Engineer: The target is dihydroneopterin aldolase from Haemophilus influenzae: MDRVFIEELTVFAQIGVYDWEQQIKQKLVFDLEMAWDCKQAAETDDVVYCLNYAEVSQAIIDYVESKPFLLIERVAYEVADLLESRYQLQGLKIKLSKPKAVAQARNVGVLIVRGCLK

The starting binder is an antibody Fv, numbered sequentially along each chain: VH: EVQLVQSGAEVKKPGESLKISCKGSGYTFTKYTIGWVRQMPGKGLEWMGDIIPKGSLLTYSEKFKVQVTISADKSISTAYLQWSSLKASDTAMYYCARPGKNPGGMLQGILAYWGQGTLVTVSS VL: DIVMTQTPLSLSVTPGQPASISCRSSQSLQDSYGYNSLHWYLQKPGQSPQLLIYKASYRYSGVPDRFSGSGSGTDFTLKISRVEAEDVGVYYCSQNFHLKITFGQGTKVEIK

Predicted complex (target, then binder):
């Protein structure tokens, strides 16, 4: 299954359960794979058949930066719902990382999988 | 065929509550946003906000963020626009609208389907 | 918020003549993929708005080819090559570059 991907999309969000976290912006990193049949775009060389990854990236940034969140699980689920509804995606994978959440860990995060990429 | 059918005209007094509806048919309701657009008498179009019914994800225009509540009931494929306390300045035509689809999904946020409008008149 | 400014606000056109409407945005609407998140709507008298042009230059399904859109970045134009009586109404440009939508003030097109 062909996929369009975005790696290391960085967003600065109000995220966390503690009061001090809600007073700052923290780094979140998205890695995405979206099921997309690239055949028609490749055959026609016409961008109208592409999944617009620039628009996808901007939608994620705008949405996540627009409001506070408590849990990265909620961020990941809402972003999945946003993208599925906005682009009628049949499948996607989202890895959402909060790199500085645990001092003893290089990285922590969630990985969610929707639709045909399960 | 995609259709958006809105509830009928309303005549209200200042301070009253109101909930108007937009019922979608001819498509999978949970796969598309529904937005609301205001048009005051003799004025242009103003986007108020929208909802993604899957997950009830809301985006509001800053102007309308505290003035109205947008919601949806997935079980009856219906979106709502609601006021807790109407003002005379809420007198307007209100449209619901849904984005179109093309092969690339590029019409998202581009309002291809519109309801017939709901006229709300608020006068003392 | 991105402000959309249309000129002229009113336009009287002899049937069969061309018409041109300008729309300017307060910031660039062009993404890194090259698309411009600028759209045109027509609201005919007594009707709901209808989509004409999306992404600056693409005609929506069923829109006559006398309608064309052009421009990029902050400056956009809608052209009607030969105005017909059914083209009367108010034309709006719109942007959705971020999740939020704004409209221009509208341009009323009339037949003289």
């Amino acid at each position: 299954m062909d996929r369009v991907f975005i790696e290391e999309l960085t967003v600065f969000a109000q995220i966390g359960v503690y009061d001090w976290e809600q007073q700052i912006k923290q780094k979140l990193v998205f890695d995405l794979e979206m099921a997309w049949d690239c055949k028609q775009a490749a055959e026609t060389d016409d961008v109208v058949y592409c999944l617009n990854y620039a628009e996808v990236s901007q939608a994620i940034i705008d949405y996540v930066e627009s409001k506070p969140f408590l849990l990265i699980e909620r961020v990941a689920y809402e972003v999945a719902d946003l993208l599925e509804s906005r682009y009628q995606l049949q499948g996607l994978k989202i890895k959402l990382s909060k790199p500085k959440a645990v001092a003893q860990a290089r990285n922590v995060g969630v990985l969610i999988v929707r639709g045909c990429l399960k | 065929e995609v259709q958006l059918v809105q509830s009928g005209a309303e005549v209200k007094k200042p301070g009253e509550s109101l909930k108007i509806s937009c019922k979608g048919s001819g498509y999978t309701f949970t796969k598309y946003t529904i937005g609301w657009v205001r048009q005051m008498p003799g004025k242009g179009l103003e986007w108020m906000g929208d909802i993604i019914p899957k997950g009830s994800l809301l985006t509001y225009s800053e102007k309308f963020k505290v003035q109205v509540t947008i919601s949806a009931d997935k079980s009856i494929s219906t979106a709502y626009l609601q006021w807790s306390s109407l003002k005379a300045s809420d007198t307007a035509m209100y449209y619901c609208a849904r984005p179109g689809k093309n092969p690339g999904g590029m019409l998202q946020g581009i309002l291809a389907y519109w309801g017939q409008g709901t006229l709300v008149t608020v006068s003392s | 918020d991105i402000v959309m400014t249309q000129t002229p606000l009113s336009l009287s056109v002899t049937p069969g003549q061309p018409a041109s409407i300008s729309c300017r945005s307060s910031q660039s609407l062009q993404d890194s993929y090259g698309y411009n998140s600028l759209h045109w709507y027509l609201q005919k008298p007594g009707q709901s708005p209808q989509l004409l042009i999306y992404k600056a230059s693409y005609r929506y399904s069923g829109v006559p080819d006398r309608f064309s859109g052009s421009g990029s970045g902050t400056d956009f134009t809608l052209k009607i090559s030969r105005v017909e009586a059914e083209d009367v109404g108010v034309y709006y440009c719109s942007q959705n570059f971020h999740l939020k939508i704004t409209f221009g003030q509208g341009t009323k097109v009339e037949i003289k």

How does it sit?

Analyst: All structures and binding changes here are computed, not measured. Heavy-chain CDR-H2 lies against the target helix spanning E78 to Y87, while CDR-H3 reaches target V48, Y49 and R86. Light-chain CDR-L1 meets target V47 and N52 to A54, and CDR-L3 covers the helix around Q58 to Y63. Light-chain K55 forms a salt bridge with target E55.

Engineer: Does the mutant with heavy-chain G104F and Q108Y plus light-chain N96G show enhanced affinity over the start?

Analyst: No, predicted affinity is diminished. In CDR-H3, F104 packs against target W36, Q40 and Y49, where glycine only grazed the surface, and position 108 stays on target R86. Light-chain 96 makes no stable contact either way. The E55 salt bridge and heavy-chain P103's contact with target Y49 disappear. Added bulk may shift the fit, but no single replacement can be blamed.

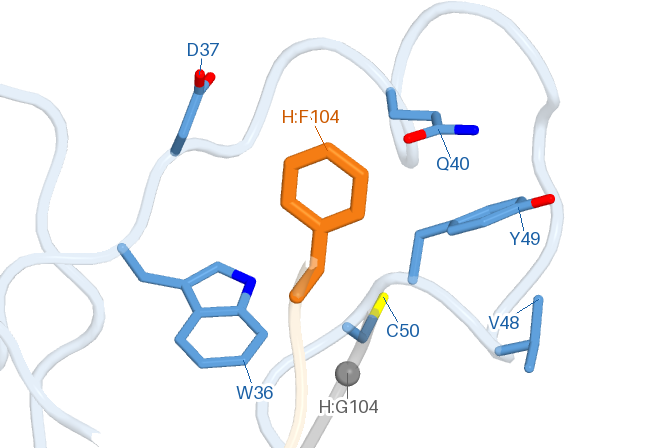
Heavy-chain G104F is shown with the old side chain gray, the new one orange and target residues, including W36, Q40 and Y49, blue. The close-ups each come from a single predicted structure, whose polar contacts are dashed; the text counts only contacts that most of the models share.

Engineer: True or false: heavy-chain M106P would boost affinity.

Analyst: False; predicted affinity goes down. This CDR-H3 methionine rests on target V48, whereas proline sits against Y87 and Q88. Heavy-chain Y32 loses its packing with target Q88, and the E55 salt bridge breaks. Proline restricts the backbone, which may suit this version of the loop poorly.

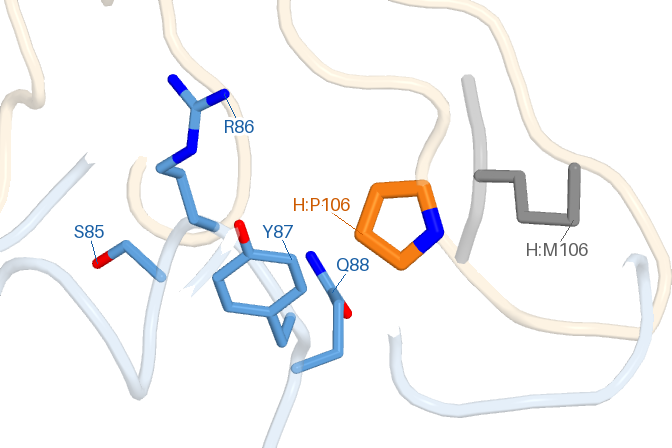
Heavy-chain M106P is shown near target Y87 and Q88, with the old binder laid onto the new pose.

Engineer: Describe how the light-chain D31N mutant binds compared with the current lead.

Analyst: It is predicted to bind more weakly. The CDR-L1 aspartate hydrogen-bonds to target N52 and touches A54. Asparagine bonds to target E55 instead, and E55 loses its salt bridge. A negative charge may be better suited here, at the start of a target helix.

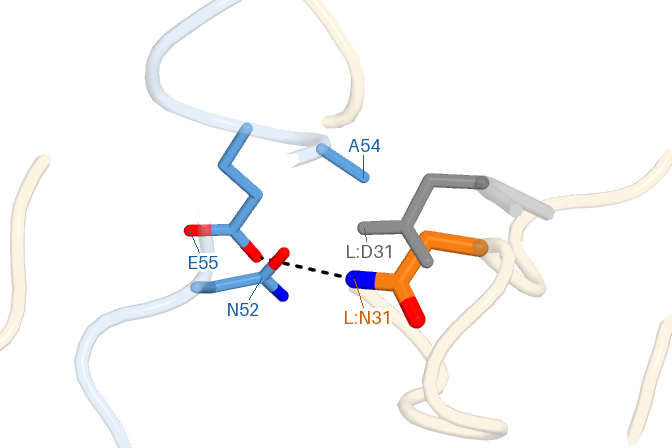
Light-chain D31N is shown with target N52, A54 and E55.

Engineer: Do heavy-chain P103K and Q108I with light-chain S32L weaken or strengthen the association?

Analyst: They weaken it greatly in the prediction. Beforehand, heavy-chain P103 and Q108 rest on target Y49 and R86 respectively, and light-chain S32 grazes target A54. The mutant cannot be placed reliably, so there are no new contacts to explain the loss.

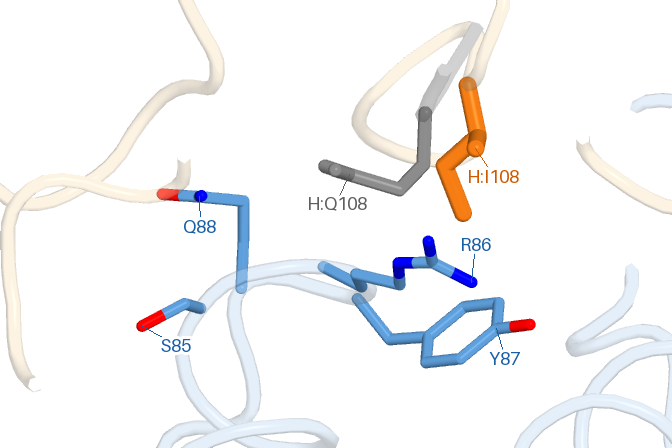
Heavy-chain Q108I is shown with target S85 to Q88.

Engineer: Tell me if heavy-chain P103K and G104N with light-chain S32L compromise binding.

Analyst: Yes, predicted binding is compromised. Heavy-chain K103 keeps the contact with target Y49, N104 adds a hydrogen bond to target Q40, and light-chain L32 settles against target A54. However, light-chain Y35 loses its hydrogen bond to the target V47 backbone, and the E55 salt bridge goes. The local gains may come at the expense of fit elsewhere.

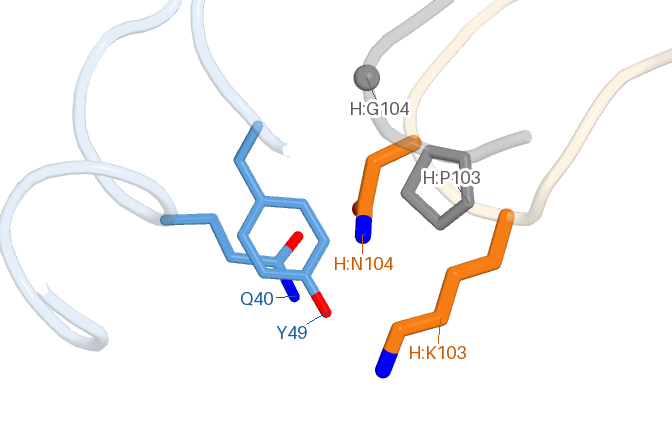
Heavy-chain G104N and P103K are shown with target Q40 and Y49, the old binder overlaid on the new pose.

Engineer: Does the heavy-chain G105K mutant show enhanced affinity over the current lead?

Analyst: No, predicted affinity is comparable. The CDR-H3 glycine only brushes target W36 and Y87. Lysine packs against both and hydrogen-bonds to the backbone of Y87 and Q88, but heavy-chain P103 leaves target Y49. These changes may offset each other. The start remains the current lead.

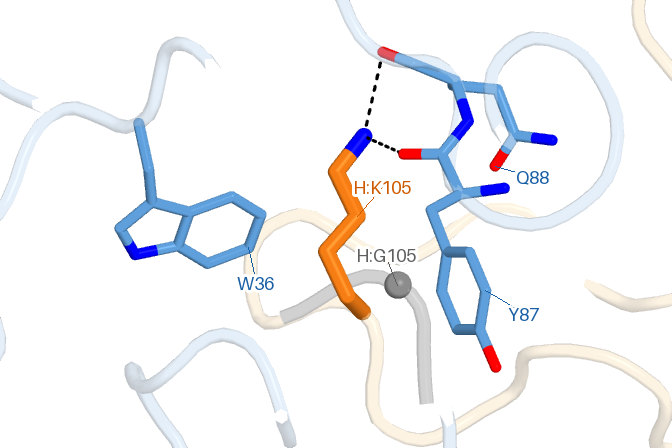
Heavy-chain G105K is shown with target W36, Y87 and Q88.

Engineer: True or false: heavy-chain G105K and Q108P with light-chain Y33I would boost affinity.

Analyst: True, predicted affinity goes up, and this mutant becomes the current lead. Heavy-chain K105 now lies on target V48 and bonds to the backbone of V48 and C50. Heavy-chain P108 keeps target R86 and adds Y87. Light-chain 33 shifts from target Y53 and A54 to N52 and Y53. Since G105K alone made little difference, the gain probably needs at least one of its companions.

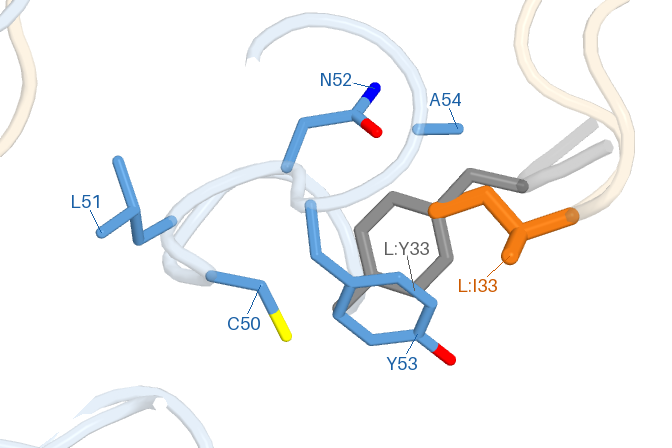
Light-chain Y33I is shown with target C50 to A54.

Engineer: Describe how heavy-chain M106P affects binding in this new lead.

Analyst: The mutant is predicted to bind more tightly, so P106 is carried forward. Here methionine already sits against target Y87 and Q88. Proline packs against the aromatic W36 and Y87, and heavy-chain T30 gains a backbone hydrogen bond to target S85. The same replacement hurt the start, which suggests that the intervening changes favor a loop shape that accommodates proline.

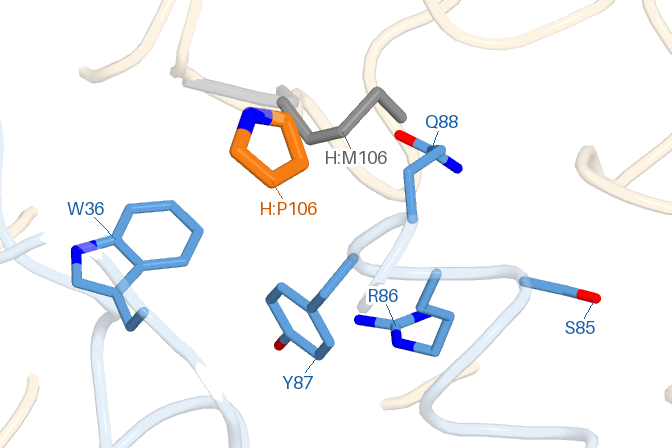
Heavy-chain M106P is shown with target W36 and S85 to Q88.

Engineer: Does heavy-chain P106W with light-chain Y35V and Y58M weaken or strengthen the association?

Analyst: It is predicted to weaken it slightly. Heavy-chain W106 gives up target W36, lying on Y87 and Q88 and bonding to the R86 backbone. Light-chain V35 keeps target V47 but loses V48, as does light-chain 58 in CDR-L2, which is left with no stable contact. Thinner coverage of target W36 and V48 may contribute, though the replacements cannot be separated here.

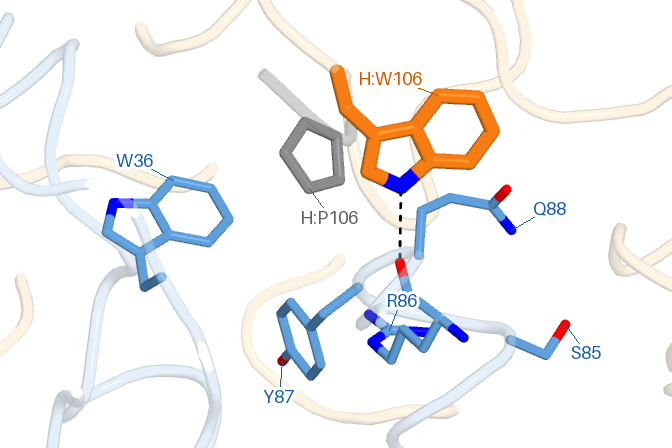
Heavy-chain P106W is shown with target W36 and S85 to Q88.

Engineer: Tell me if reverting with heavy-chain K105G compromises binding.

Analyst: Yes, modelled binding is compromised. Lysine rests on target V48, while glycine holds no lasting contact. Neighboring heavy-chain P106 also loses target W36. Lysine therefore matters in this loop despite doing little for the start, perhaps through both its packing and a backbone less flexible than glycine's.

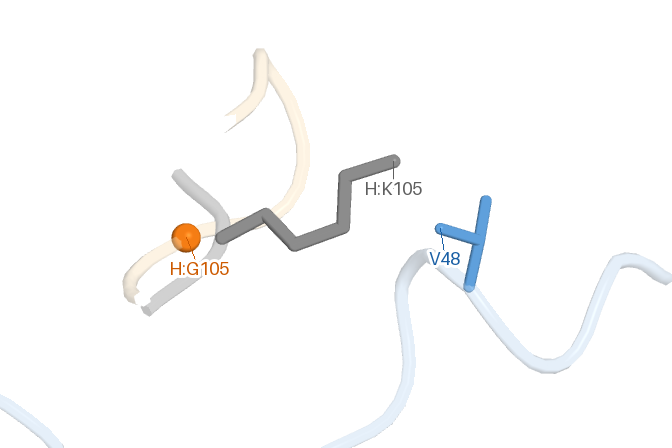
Heavy-chain K105G is shown with target V48.

Engineer: Does the mutant with heavy-chain P106T plus light-chain I33T and S37R show enhanced affinity?

Analyst: No, predicted affinity is greatly diminished. In the current lead, heavy-chain P106 meets target W36 and Y87, light-chain I33 lies along target N52 to A54, and light-chain S37 skims target E55. The mutant has no dependable bound structure, so the cause remains unresolved.

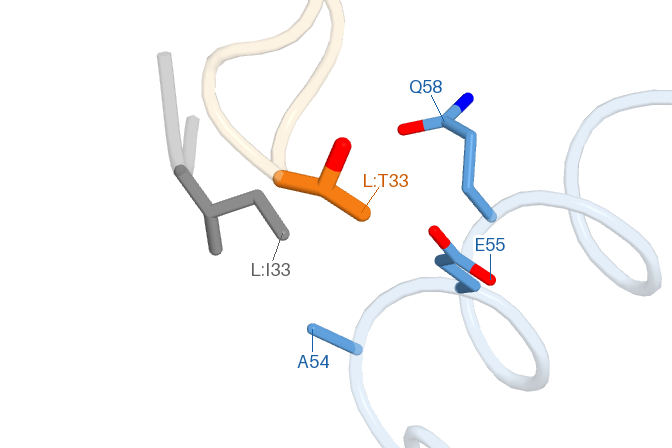
Light-chain I33T is shown with target A54, E55 and Q58, the old binder overlaid on the new pose.

Engineer: True or false: heavy-chain I52E and K101I with light-chain Y35V would boost affinity.

Analyst: False; predicted affinity stays level. In CDR-H2, I52 packs against target L82 and S85. Glutamate keeps S85 but trades L82 for D81, bringing negative charges together. Heavy-chain 101 loses a faint contact with target Q88, and light-chain V35 retains only target V47. Heavy-chain P103 regains target Y49, so gains and losses may cancel.

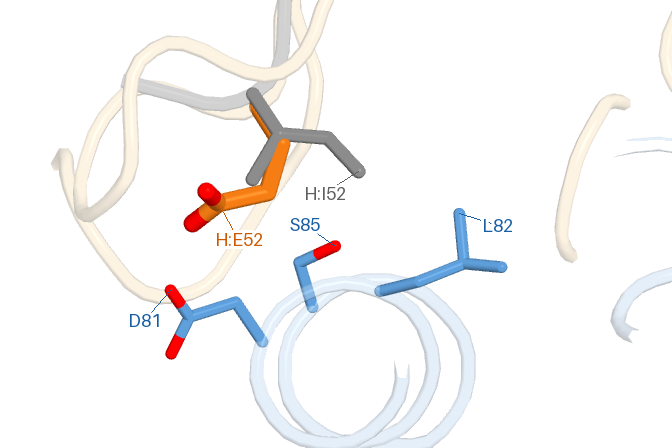
Heavy-chain I52E is shown with target D81, L82 and S85.

Engineer: Describe how the mutant with heavy-chain I52E plus light-chain Y35V and F97R binds.

Analyst: It is expected to bind much as the current lead does, and is not carried forward. Heavy-chain E52 again leaves target L82 for the acidic D81, and light-chain V35 again keeps only target V47. In CDR-L3, F97 grazes target Q58, and arginine merely brushes Q58 and D62, apparently adding little.

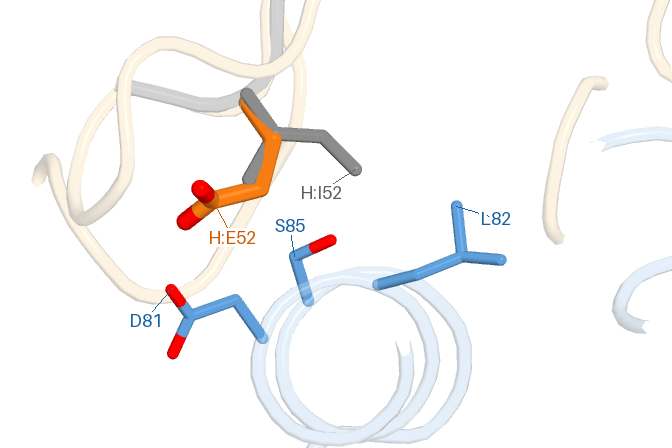
Heavy-chain I52E is shown beside target D81, L82 and S85.

Engineer: Does light-chain Y35V alone weaken or strengthen the association?

Analyst: It strengthens the predicted association and gives the new current lead. The CDR-L1 tyrosine touches target V47 and V48, valine touches only V47, and the E55 salt bridge is lost. Those contacts don't explain the gain, though a compact nonpolar side chain may fit more easily. The result suggests that the other replacements masked valine's benefit in the earlier combinations.

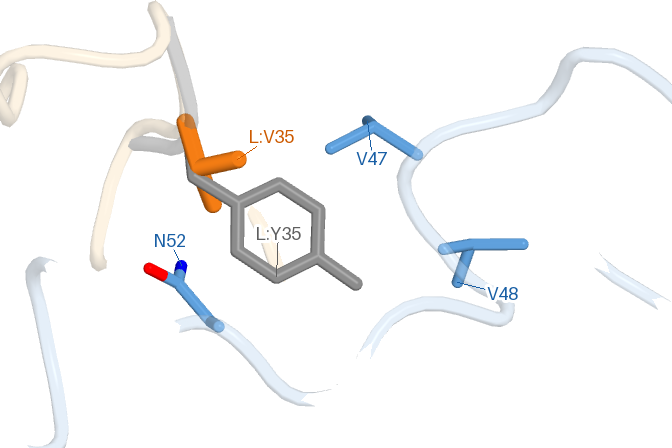
Light-chain Y35V is shown with target V47, V48 and N52.

Engineer: Tell me if heavy-chain Y32H, L57S and P108L compromise binding.

Analyst: Yes, predicted binding is severely compromised. In CDR-H2, L57 spans target Y63, E78, D81 and L82, while serine reaches only E78. Heavy-chain H32 keeps target Q88, and heavy-chain L108 keeps target R86 and Y87 while adding E55. Losing leucine's packing across two helices is a plausible cause, but so is losing proline's rigidity, and neither is isolated.

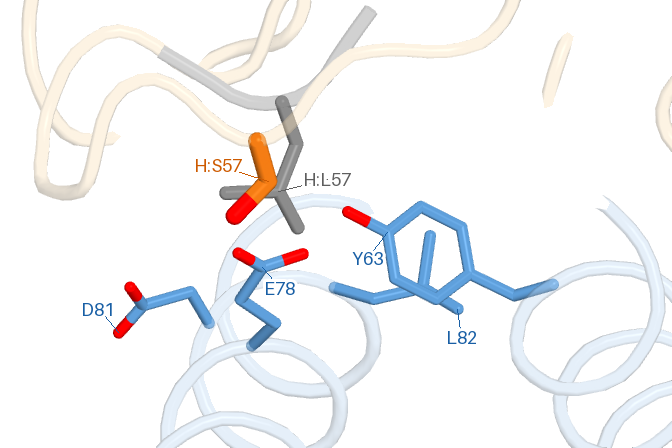
Heavy-chain L57S is shown with target Y63, E78, D81 and L82.

Engineer: Does the heavy-chain K101I mutant show enhanced affinity over the current lead?

Analyst: No, computed affinity is comparable, so lysine stays. This CDR-H3 residue rests against target Q88, which isoleucine scarcely reaches. That contact appears to contribute little.

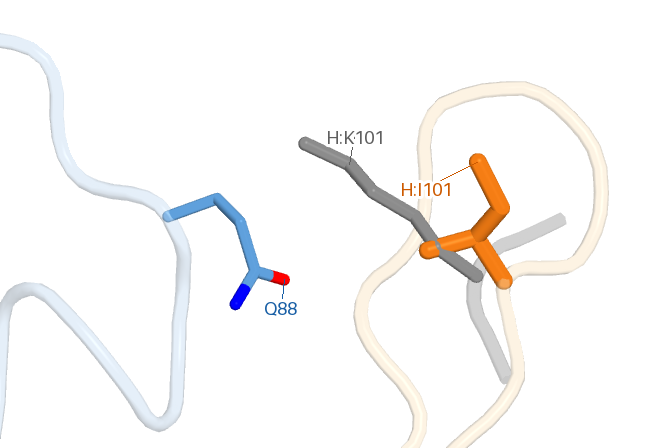
Heavy-chain K101I is shown with target Q88.

Engineer: Which design ranks best overall?

Analyst: It carries heavy-chain G105K, M106P and Q108P with light-chain Y33I and Y35V: VH: EVQLVQSGAEVKKPGESLKISCKGSGYTFTKYTIGWVRQMPGKGLEWMGDIIPKGSLLTYSEKFKVQVTISADKSISTAYLQWSSLKASDTAMYYCARPGKNPGKPLPGILAYWGQGTLVTVSS VL: DIVMTQTPLSLSVTPGQPASISCRSSQSLQDSIGVNSLHWYLQKPGQSPQLLIYKASYRYSGVPDRFSGSGSGTDFTLKISRVEAEDVGVYYCSQNFHLKITFGQGTKVEIK

It is predicted to bind far better than the start, with a confidently modelled interface.

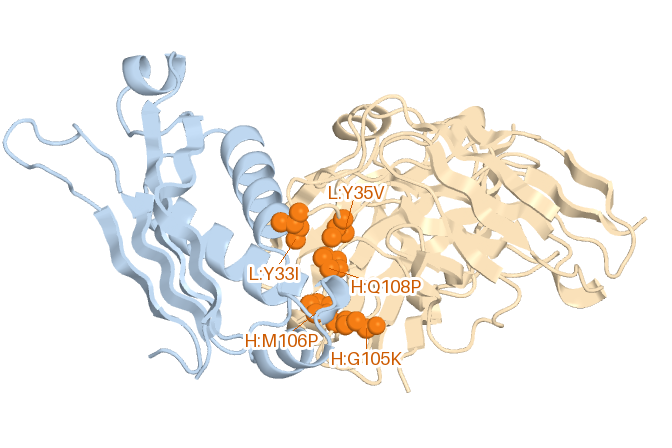
The whole final complex is shown with the target pale blue, the binder pale orange and side chains that differ from the start as orange spheres.

Engineer: What does this target want from a binder?

Analyst: The predictions favor compact nonpolar packing and a constrained CDR-H3. Heavy-chain P106 and P108 cover target W36, R86 and Y87, while the long side chain of heavy-chain K105 lies across target V48 and Y49. Context matters, since neither K105 nor P106 helps the start alone. In light-chain CDR-L1, valine is favored over tyrosine at 35, beside target V47, and aspartate over asparagine at 31, beside target N52. Light-chain I33 and heavy-chain P108 are supported only in combination.

The best design also keeps hydrophobic heavy-chain I52 and L57 around target L82, heavy-chain K54 paired with target E84, and light-chain H98 and L99 around target D62. The E55 salt bridge seems dispensable, and heavy-chain 101 tolerates isoleucine.

The predictions argue against returning heavy-chain 105 to glycine in this loop. Less certainly, because the evidence comes from combined replacements, they disfavor lysine at heavy-chain 103, larger residues at heavy-chain 104, a small polar residue at heavy-chain 57, and an acid at heavy-chain 52 facing target D81.